Biochemist: The target is a SpoIIAA-like protein from Alkalibacterium.

Its sequence is: MIIRTNDLPYVIEVEIDGEITEEDIENFEAYFKQKKESLVNKAKLNLLMEIRSLDYTIDGLIKDIKFDTSHLDDFDKVAMVSDKKWAEIGEKLVKYMPQVEVRQFDPEEKEQAQAWVS

The starting minibinder is: SESAEERRRRGQEAFSRDFLELAERLKRKKEKKKEKKEKKEELSEEEEEEEEEEIEEDLQELQFMGLVRRLVGIKLPGAAEILEVLEAIAQ

Here is the predicted structure of the unmutated complex.
């Protein structure tokens, strides 16, 4: 997982292509905390996730759940950039996050996704 | 009228329920495959590939749900039951 740093105060952008490691999750949490601490007023963050492929072990999921982490429920918008295989699963997630606006973008629409979360 | 916190809690409960159901389905498919192997049941290459594809599809959905939950911060009520099922799958 690659965190794409940017000058946008309210946007976190990640690229997911292959294996998700414990270090990837730790790096995301550290970046999220830094970005949240720099917010003014009660502003929320927006997330852009570009997903090309995903490999996340069952042992990794177990560890993640066992060590309860900071909850990241301060998002307003979540953009998912992926092909239709992942988009179908992403649509299911809308019902779990009624306070978050979720939109799906094709891989060719990444710039449109970046504009929408900005 | 339902408050924003009540909607969030309902979403978290729905996630936990659906995630557990998916994990249980994956566990059952893996157990069924293991039982067929122990009984030395003969499957065609096509049937074996199809069974493995179904397992892989559930695994990929589970991985995706788990990742998004973690990044977005969806709380997981009932985590203990989910962990029991995941630990059984990992064995």
């Amino acid at each position: 997982m690659i965190i794409r740093t940017n000058d946008l105060p309210y946007v976190i952008e990640v690229e997911i292509d292959g294996e998700i490691t414990e270090e990837d999750i730790e790096n995301f949490e550290a970046y999220f905390k830094q970005k949240k601490e720099s917010l003014v007023n009660k502003a929320k963050l927006n997330l852009l996730m570009e997903i090309r492929s995903l490999d996340y072990t069952i042992d990794g999921l177990i560890k993640d759940i066992k060590f309860d982490t900071s909850h990241l429920d301060d998002f307003d918008k979540v953009a998912m950039v992926s092909d239709k295989k992942w988009a179908e699963i992403g649509e299911k997630l809308v019902k779990y996050m009624p306070q978050v606006e979720v939109r799906q973008f094709d891989p060719e629409e990444k710039e449109q996704a970046q504009a929408w979360v900005s | 009228s339902e408050s924003a916190e009540e909607r969030r809690r309902r979403g978290q409960e729905a996630f936990s329920r659906d995630f557990l159901e998916l994990a249980e389905r994956l566990k059952r498919k893996k157990e069924k495959k293991k039982e067929k192997k122990e009984k030395k049941e003969e499957l065609s290459e096509e049937e074996e590939e199809e069974e493995e594809e179904e397992i892989e599809e559930d695994l990929q959905e589970l991985q995706f749900m788990g990742l998004v939950r973690r990044l977005v911060g969806i709380k997981l009520p009932g985590a203990a039951e989910i962990l029991e099922v995941l630990e059984a799958i990992a064995q």

All structures and binding effects here are computed predictions, not experimental findings.

The first round makes two binder changes: p.Gln63Leu in helix 2 and p.Ala80Pro in helix 3. Gln63 touches target Leu54 and Tyr56, hydrogen-bonding to the latter's backbone; Ala80 has no lasting contact. Do they strengthen binding?

Structural biologist: No, predicted binding stays about the same, so the starting sequence remains the working design. Leu63 lies against target Tyr56, Thr57, Ile58 and Leu61, perhaps offsetting the lost hydrogen bond with packing.

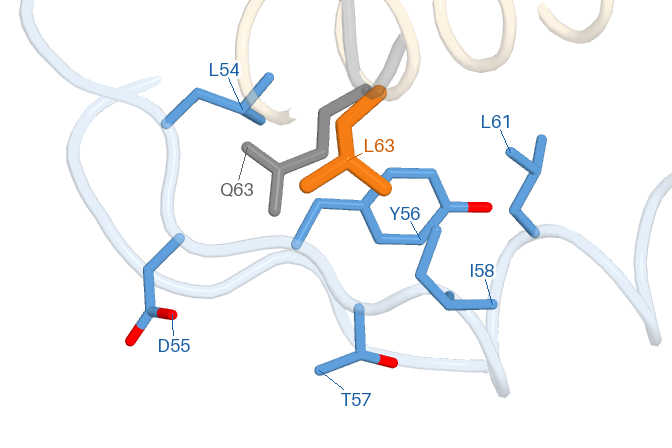
Binder p.Gln63Leu, old side chain gray and new orange, with target Leu54, Tyr56, Ile58 and Leu61 in blue. The close-ups each come from a single predicted structure, whose polar contacts are dashed; some don't hold up in repeat predictions, and the text doesn't count them.

Biochemist: In helix 2, binder Phe64 nestles among hydrophobic target residues including Leu54, Met80 and Trp86, while Val72 touches target Met97. Should p.Phe64Tyr with p.Val72Ile strengthen or weaken binding?

Structural biologist: Neither; predicted binding is similar, and both are dropped. Tyr64 trades target Leu54 and Met80 for Met49. Ile72 adds target Leu72, Phe75 and Val78, plus backbone hydrogen bonds. Gains and losses may cancel.

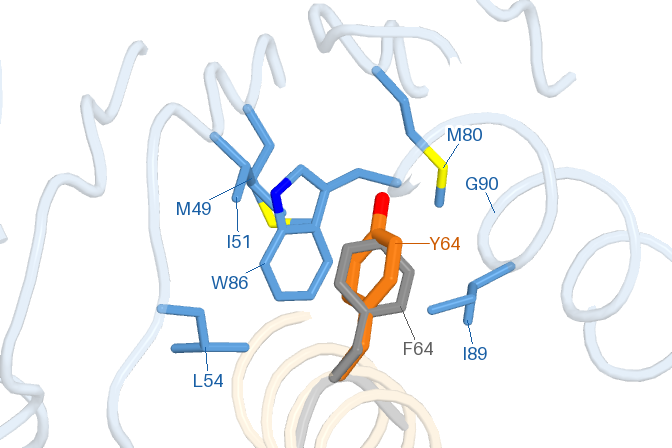
Binder p.Phe64Tyr with target Met49, Leu54, Met80 and Trp86.

Biochemist: Next come p.Ala4Arg and p.Glu24Lys in helix 1, p.Val72Met, and p.Ala79Lys in helix 3. Only Val72 has a firm partner, target Met97; Ala79 grazes target Ile65. Is the binder less effective?

Structural biologist: No, it is predicted to be more effective, and becomes the working design. Met72 makes the contacts Ile72 made and also reaches target Val100. Lys79 bonds to target Ile65's backbone and pairs with Asp68; Arg4 meets target Gln99, though near the like-charged Lys44. Methionine's flexible reach and the new salt bridge may both help.

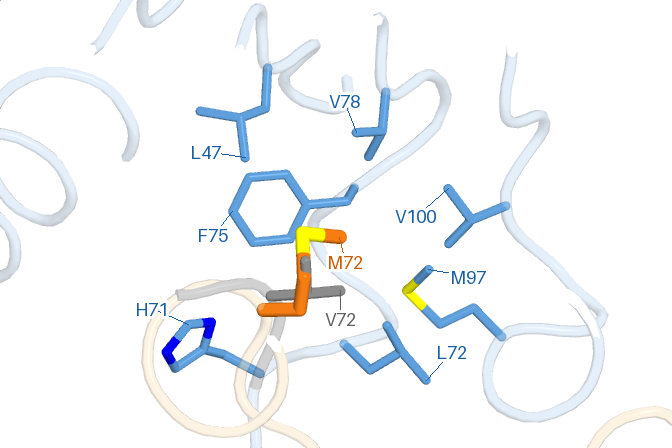
Binder p.Val72Met with target Phe75, Val78, Met97 and Val100.

Biochemist: Binder Leu67, in helix 2, touches target Ile16, Ile20, Leu54 and Tyr56; Ile74, in the following loop, touches target Leu72 and Met97. Do p.Leu67Trp and p.Ile74Met strengthen binding?

Structural biologist: No, predicted binding weakens, so neither stays. Trp67 reaches target Met1 and Met49 but leaves Leu54, while Met74 only skims target Tyr96 and Met97. The bulky ring may fit poorly, or the looser loop packing may matter.

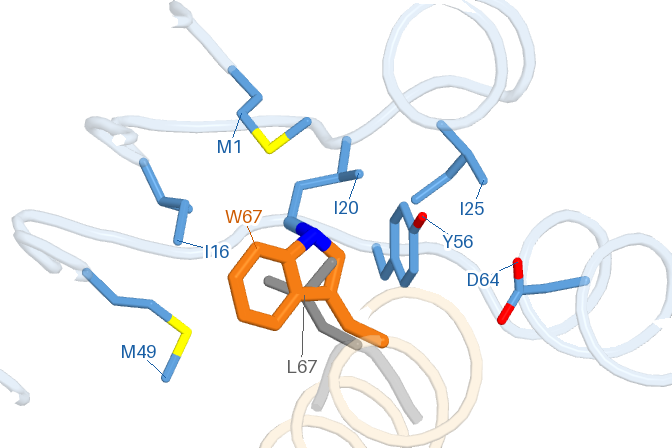
Binder p.Leu67Trp with target Met1, Ile16, Ile20 and Tyr56.

Biochemist: Now p.Gln63Leu returns, replacing the glutamine against target Leu54 and Tyr56, alongside p.Ser16Ala at a noncontacting helix 1 position. Is stronger or weaker binding predicted?

Structural biologist: Neither; the prediction is about level, and the working design stands. Leu63 again spans target Tyr56, Thr57, Ile58 and Leu61, apparently an even trade for the hydrogen bond.

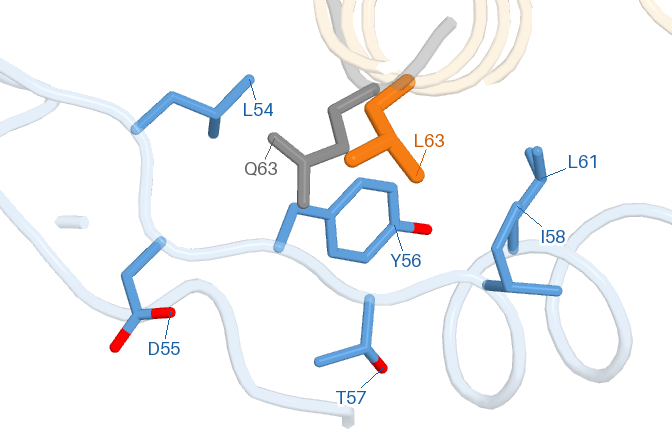
Binder p.Gln63Leu with target Tyr56, Thr57, Ile58 and Leu61.

Biochemist: In helix 2, binder Met65 touches target Leu93 and Tyr96, and Val68 touches target Leu93 and Met97. Do p.Met65Arg and p.Val68Tyr, with p.Leu43Met at a noncontacting loop position, make the binder less effective?

Structural biologist: No, more effective in the prediction, and all three carry forward. Arg65 and Tyr68 both rest on target Leu93, and Arg65 hydrogen-bonds to target Tyr96. Binder Arg69 also gains a salt bridge to target Asp68. Arginine's nonpolar stem and polar tip may suit this patch, though no change is isolated.

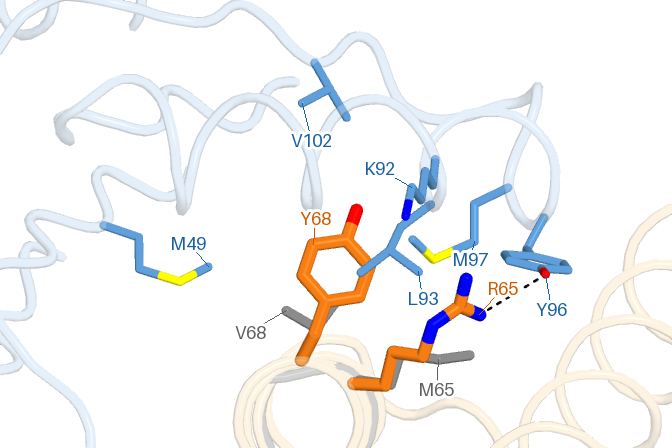
Binder p.Val68Tyr and p.Met65Arg with target Leu93, Tyr96 and Met97.

Biochemist: This round spans all three helices: p.Phe15Pro, p.Leu71Phe, p.Met72Gln and p.Ala90Ile. Phe15 touches target Tyr96; Leu71, target Met1, Phe28 and Met49; Met72, the pocket around target Phe75; and Ala90, target Ile58. Does binding strengthen?

Structural biologist: No, predicted binding is far weaker, and the set is discarded. No reliable binding arrangement emerges, so contacts cannot explain it. Proline could disrupt helix 1, phenylalanine could crowd its site, and polar glutamine may suit the hydrophobic pocket poorly.

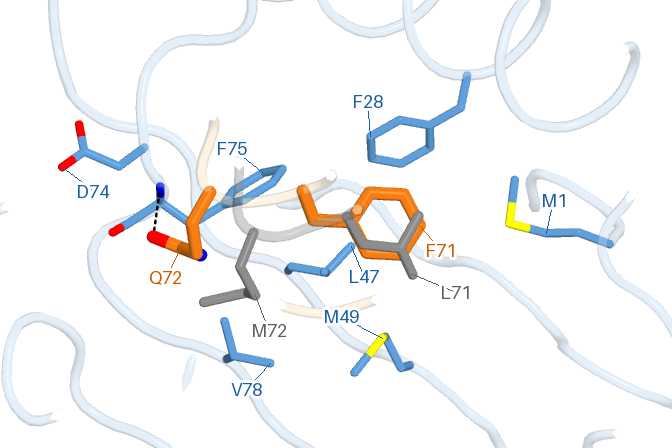
Binder p.Leu71Phe and p.Met72Gln with target Phe28, Met49, Phe75 and Val78.

Biochemist: Binder Arg8, in helix 1, pairs with target Asp74. In helix 3, Ile82 grazes target Ile65, Leu83 touches target Ile62, Ile65 and Lys66, and Ala90 meets target Ile58. Should p.Arg8Ile, p.Ile82Leu, p.Leu83Met and p.Ala90Leu strengthen or weaken binding?

Structural biologist: They are predicted to weaken it, and none is kept. The helix 3 replacements retain or extend their packing, but Ile8, now against target Asp73 and Gln99, cannot form a salt bridge. Binder Arg69 loses its bridges too, and these losses may outweigh the added contacts.

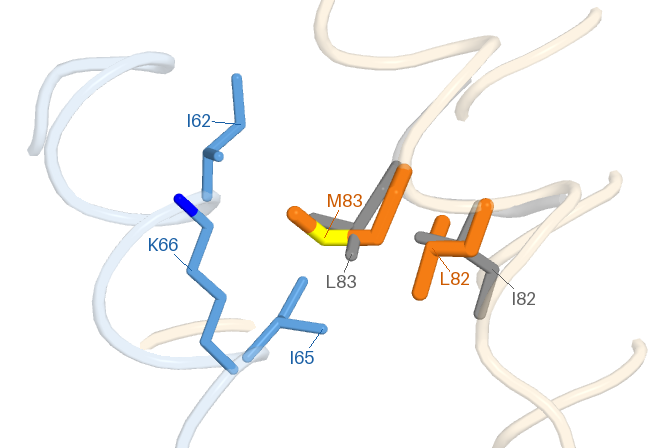
Binder p.Leu83Met and p.Ile82Leu with target Ile62, Ile65 and Lys66.

Biochemist: Binder Arg65 engages target Leu93 and Tyr96, and Leu83 covers target Ile62, Ile65 and Lys66. Do p.Arg65Pro and p.Leu83Asp render the binder less effective?

Structural biologist: Yes, less effective by prediction, so both are dropped. The binder shifts; Pro65 keeps both neighbors without the hydrogen bond, and Asp83 loses steady contact. Proline probably strains helix 2, while aspartate is a poor partner for isoleucines.

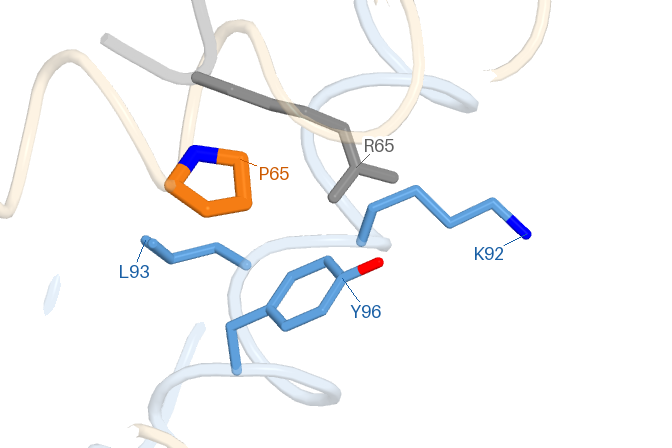
Binder p.Arg65Pro with target Lys92, Leu93 and Tyr96.

Biochemist: Next are p.Leu59Phe, p.Arg69Ala and p.Leu71Ile in helix 2, with p.Leu86Ala in helix 3. Leu59 contacts target Ile58; Arg69, target Asp64 and Asp68; Leu71, target Met1, Phe28 and Met49; and Leu86, target Ile62. Do they strengthen binding?

Structural biologist: No, modelled binding weakens, leaving the working design unchanged. The binder shifts, with Phe59 and Ala86 against target Ile58. Ala69 forfeits the salt bridges and Ile71 misses target Met49; either loss could contribute.

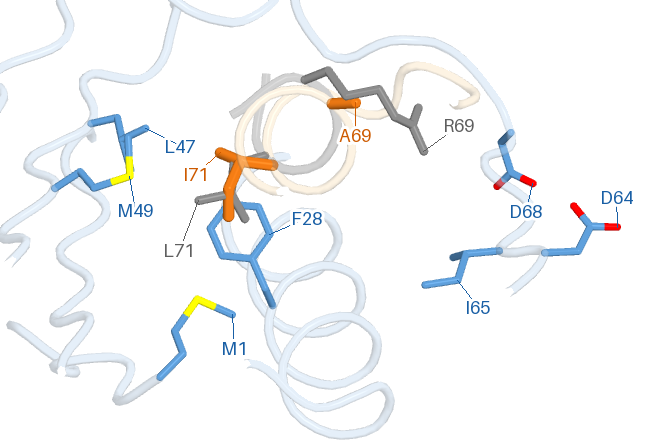
Binder p.Leu71Ile and p.Arg69Ala with target Phe28, Met49, Asp64 and Asp68.

Biochemist: Binder Tyr68 touches target Leu93, while Leu71 and Met72 occupy the hydrophobic sites around target Phe28 and Phe75. Should p.Tyr68His, p.Leu71Pro and p.Met72Glu strengthen or weaken binding?

Structural biologist: They are predicted to weaken it greatly, and are discarded. The binder cannot be placed with confidence. Plausibly, proline distorts helix 2 and glutamate's charge resists burial.

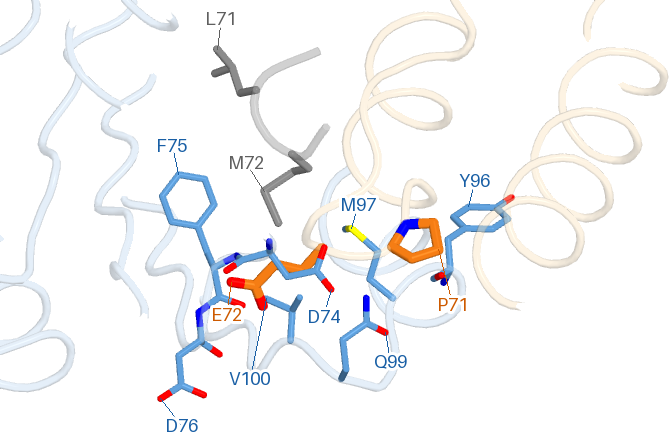
Binder p.Met72Glu and p.Leu71Pro, overlaid on the earlier design's pose, with target Phe75, Met97 and Val100.

Biochemist: Binder Leu59 touches target Ile58, and Gln63 meets target Leu54 and Tyr56. Does p.Leu59Glu with p.Gln63Leu make the binder less effective?

Structural biologist: No, it is predicted to be more effective, and both join the working design. Glu59 still touches target Ile58, and Leu63 covers target Tyr56, Thr57, Ile58 and Leu61. Earlier rounds with Leu63 were neutral, so Glu59 or the changes adopted since may matter; the contacts do not settle it.

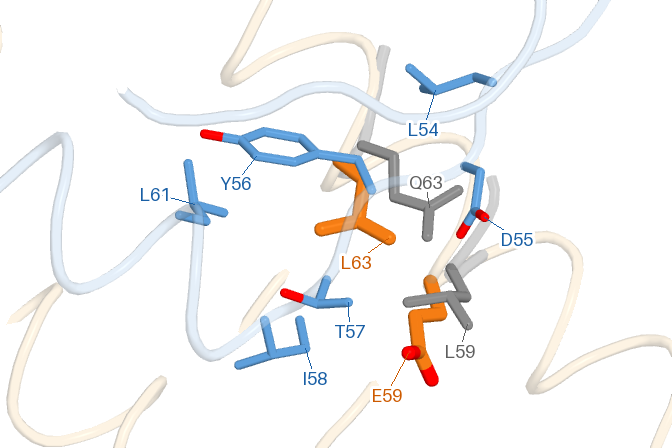
Binder p.Gln63Leu and p.Leu59Glu with target Tyr56, Thr57, Ile58 and Leu61.

Biochemist: With binder Leu63 on that patch and Leu86 against target Leu61 and Ile62, do p.Leu63Val and p.Leu86Ile strengthen binding?

Structural biologist: No, predicted binding gets weaker, so both leucines stay. Val63 loses target Thr57 and Leu61, and Ile86 also loses target Leu61. These beta-branched side chains may reach the surface less well, and generally favor helices less than leucine does.

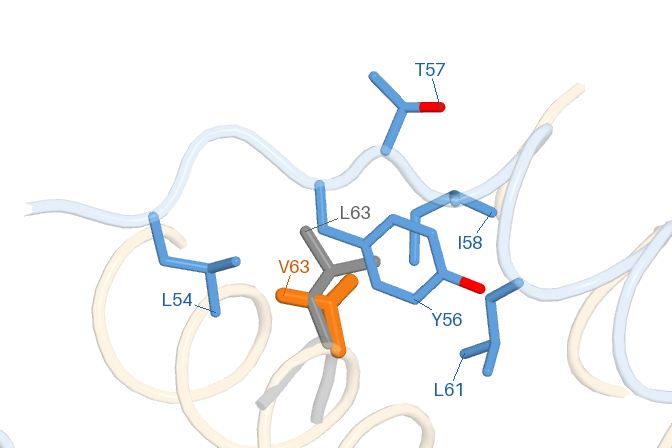
Binder p.Leu63Val with target Tyr56, Thr57, Ile58 and Leu61.

Biochemist: Binder Glu59 contacts target Ile58; Arg65, target Leu93 and Tyr96; and Tyr68, target Leu93 and Met97. Should p.Glu59Lys, p.Arg65Met and p.Tyr68Met strengthen or weaken binding?

Structural biologist: They are expected to weaken it, and none carries forward. Lys59 keeps its partner, Met65 loses the hydrogen bond to target Tyr96, and Met68 exchanges target Met97 for Met49. The missing bond, lost ring or reversed charge could each contribute.

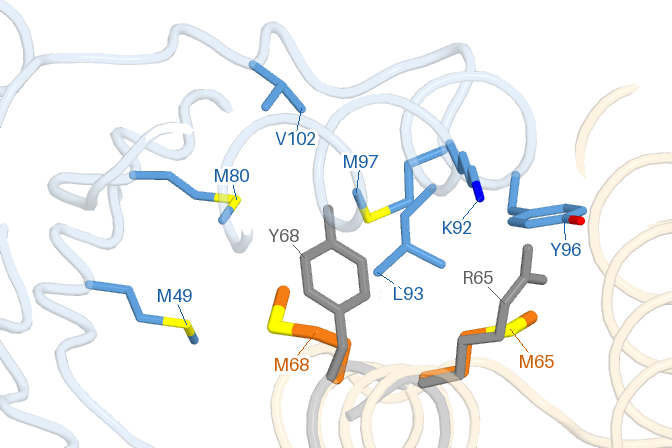
Binder p.Tyr68Met and p.Arg65Met with target Met49, Leu93, Tyr96 and Met97.

Biochemist: In helix 1, binder Ala14 and Phe15 touch target Tyr96, as does Arg65 from helix 2; Phe19 touches target Leu61. Do p.Ala14Pro, p.Phe15Trp, p.Phe19Tyr and p.Arg65Val render the binder less effective?

Structural biologist: Yes, far less effective in the prediction, so all are dropped. Trp15, Tyr19 and Val65 gather on target Tyr96, but arginine's hydrogen bond is gone and Pro14 has no steady contact. Binder Arg7 and Arg8 lose contacts too, suggesting that proline disturbs helix 1.

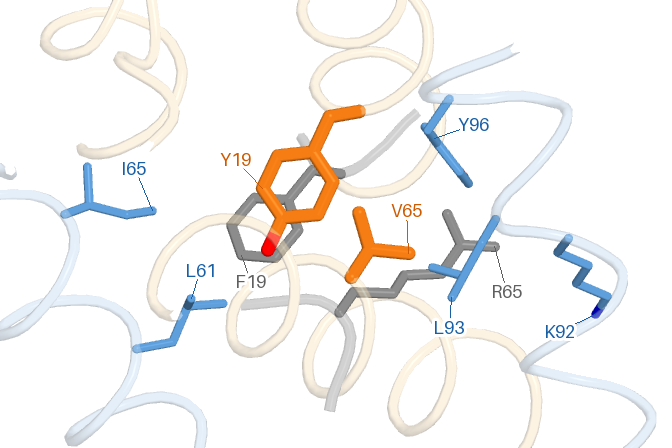
Binder p.Arg65Val and p.Phe19Tyr with target Leu61, Leu93 and Tyr96.

Biochemist: Binder Arg70, in helix 2, touches target Ile25 and forms salt bridges with target Glu29, Asp64 and Asp68. Phe19 meets target Leu61; in helix 3, Ile89 touches target Ile58, which Ala90 grazes. Do p.Phe19Asn, p.Arg70Val, p.Ile89Pro and p.Ala90Tyr strengthen binding?

Structural biologist: No, predicted binding is far weaker, and none stays. Val70 retains only target Ile25, and the other three have no lasting contacts. Lost charge pairing and a proline-distorted helix 3 are plausible causes.

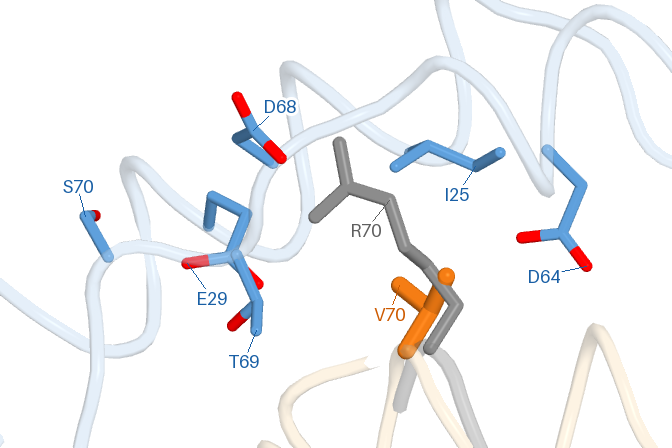
Binder p.Arg70Val with target Ile25, Glu29, Asp64 and Asp68.

Biochemist: Which design comes out best overall?

Structural biologist: The one carrying p.Ala4Arg, p.Glu24Lys, p.Leu43Met, p.Leu59Glu, p.Gln63Leu, p.Met65Arg, p.Val68Tyr, p.Val72Met and p.Ala79Lys. It is predicted to bind far better than the start, with a confidently modelled interface.

Its sequence is: SESREERRRRGQEAFSRDFLELAKRLKRKKEKKKEKKEKKEEMSEEEEEEEEEEIEEDEQELLFRGLYRRLMGIKLPGKAEILEVLEAIAQ

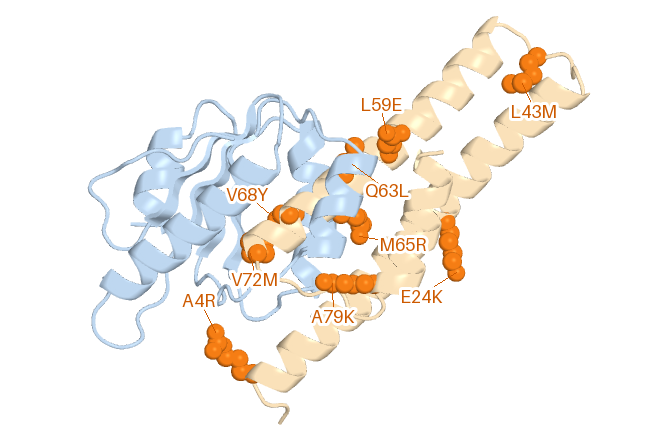
The final complex, target pale blue and binder pale orange, with side chains that differ from the start as orange spheres.

Biochemist: What does this target want from a binder?

Structural biologist: The predictions favor a hydrophobic face on binder helix 2: Leu63 and Leu67 around target Tyr56, aromatic residues at 64 and 68 on target Leu93, Leu71 against target Phe28, and flexible Met72 reaching target Phe75 and Val100. Alongside it, they favor Arg65 bonding to target Tyr96, and Arg69 and Arg70 pairing with the acidic patch around target Asp64 and Asp68. Binder position 59 accepts glutamate.

Support comes from binder Phe15 and Phe19 in helix 1, and from Lys79, Leu83, Leu86 and Ile89 along the target's Ile58, Ile62 and Ile65.

The predictions disfavor variants with proline at helical contact positions, polar replacements for binder Met72 or Leu83, or loss of the salt-bridging arginines, and extra bulk is no dependable gain. Because every round combines changes, each single-position preference remains an inference.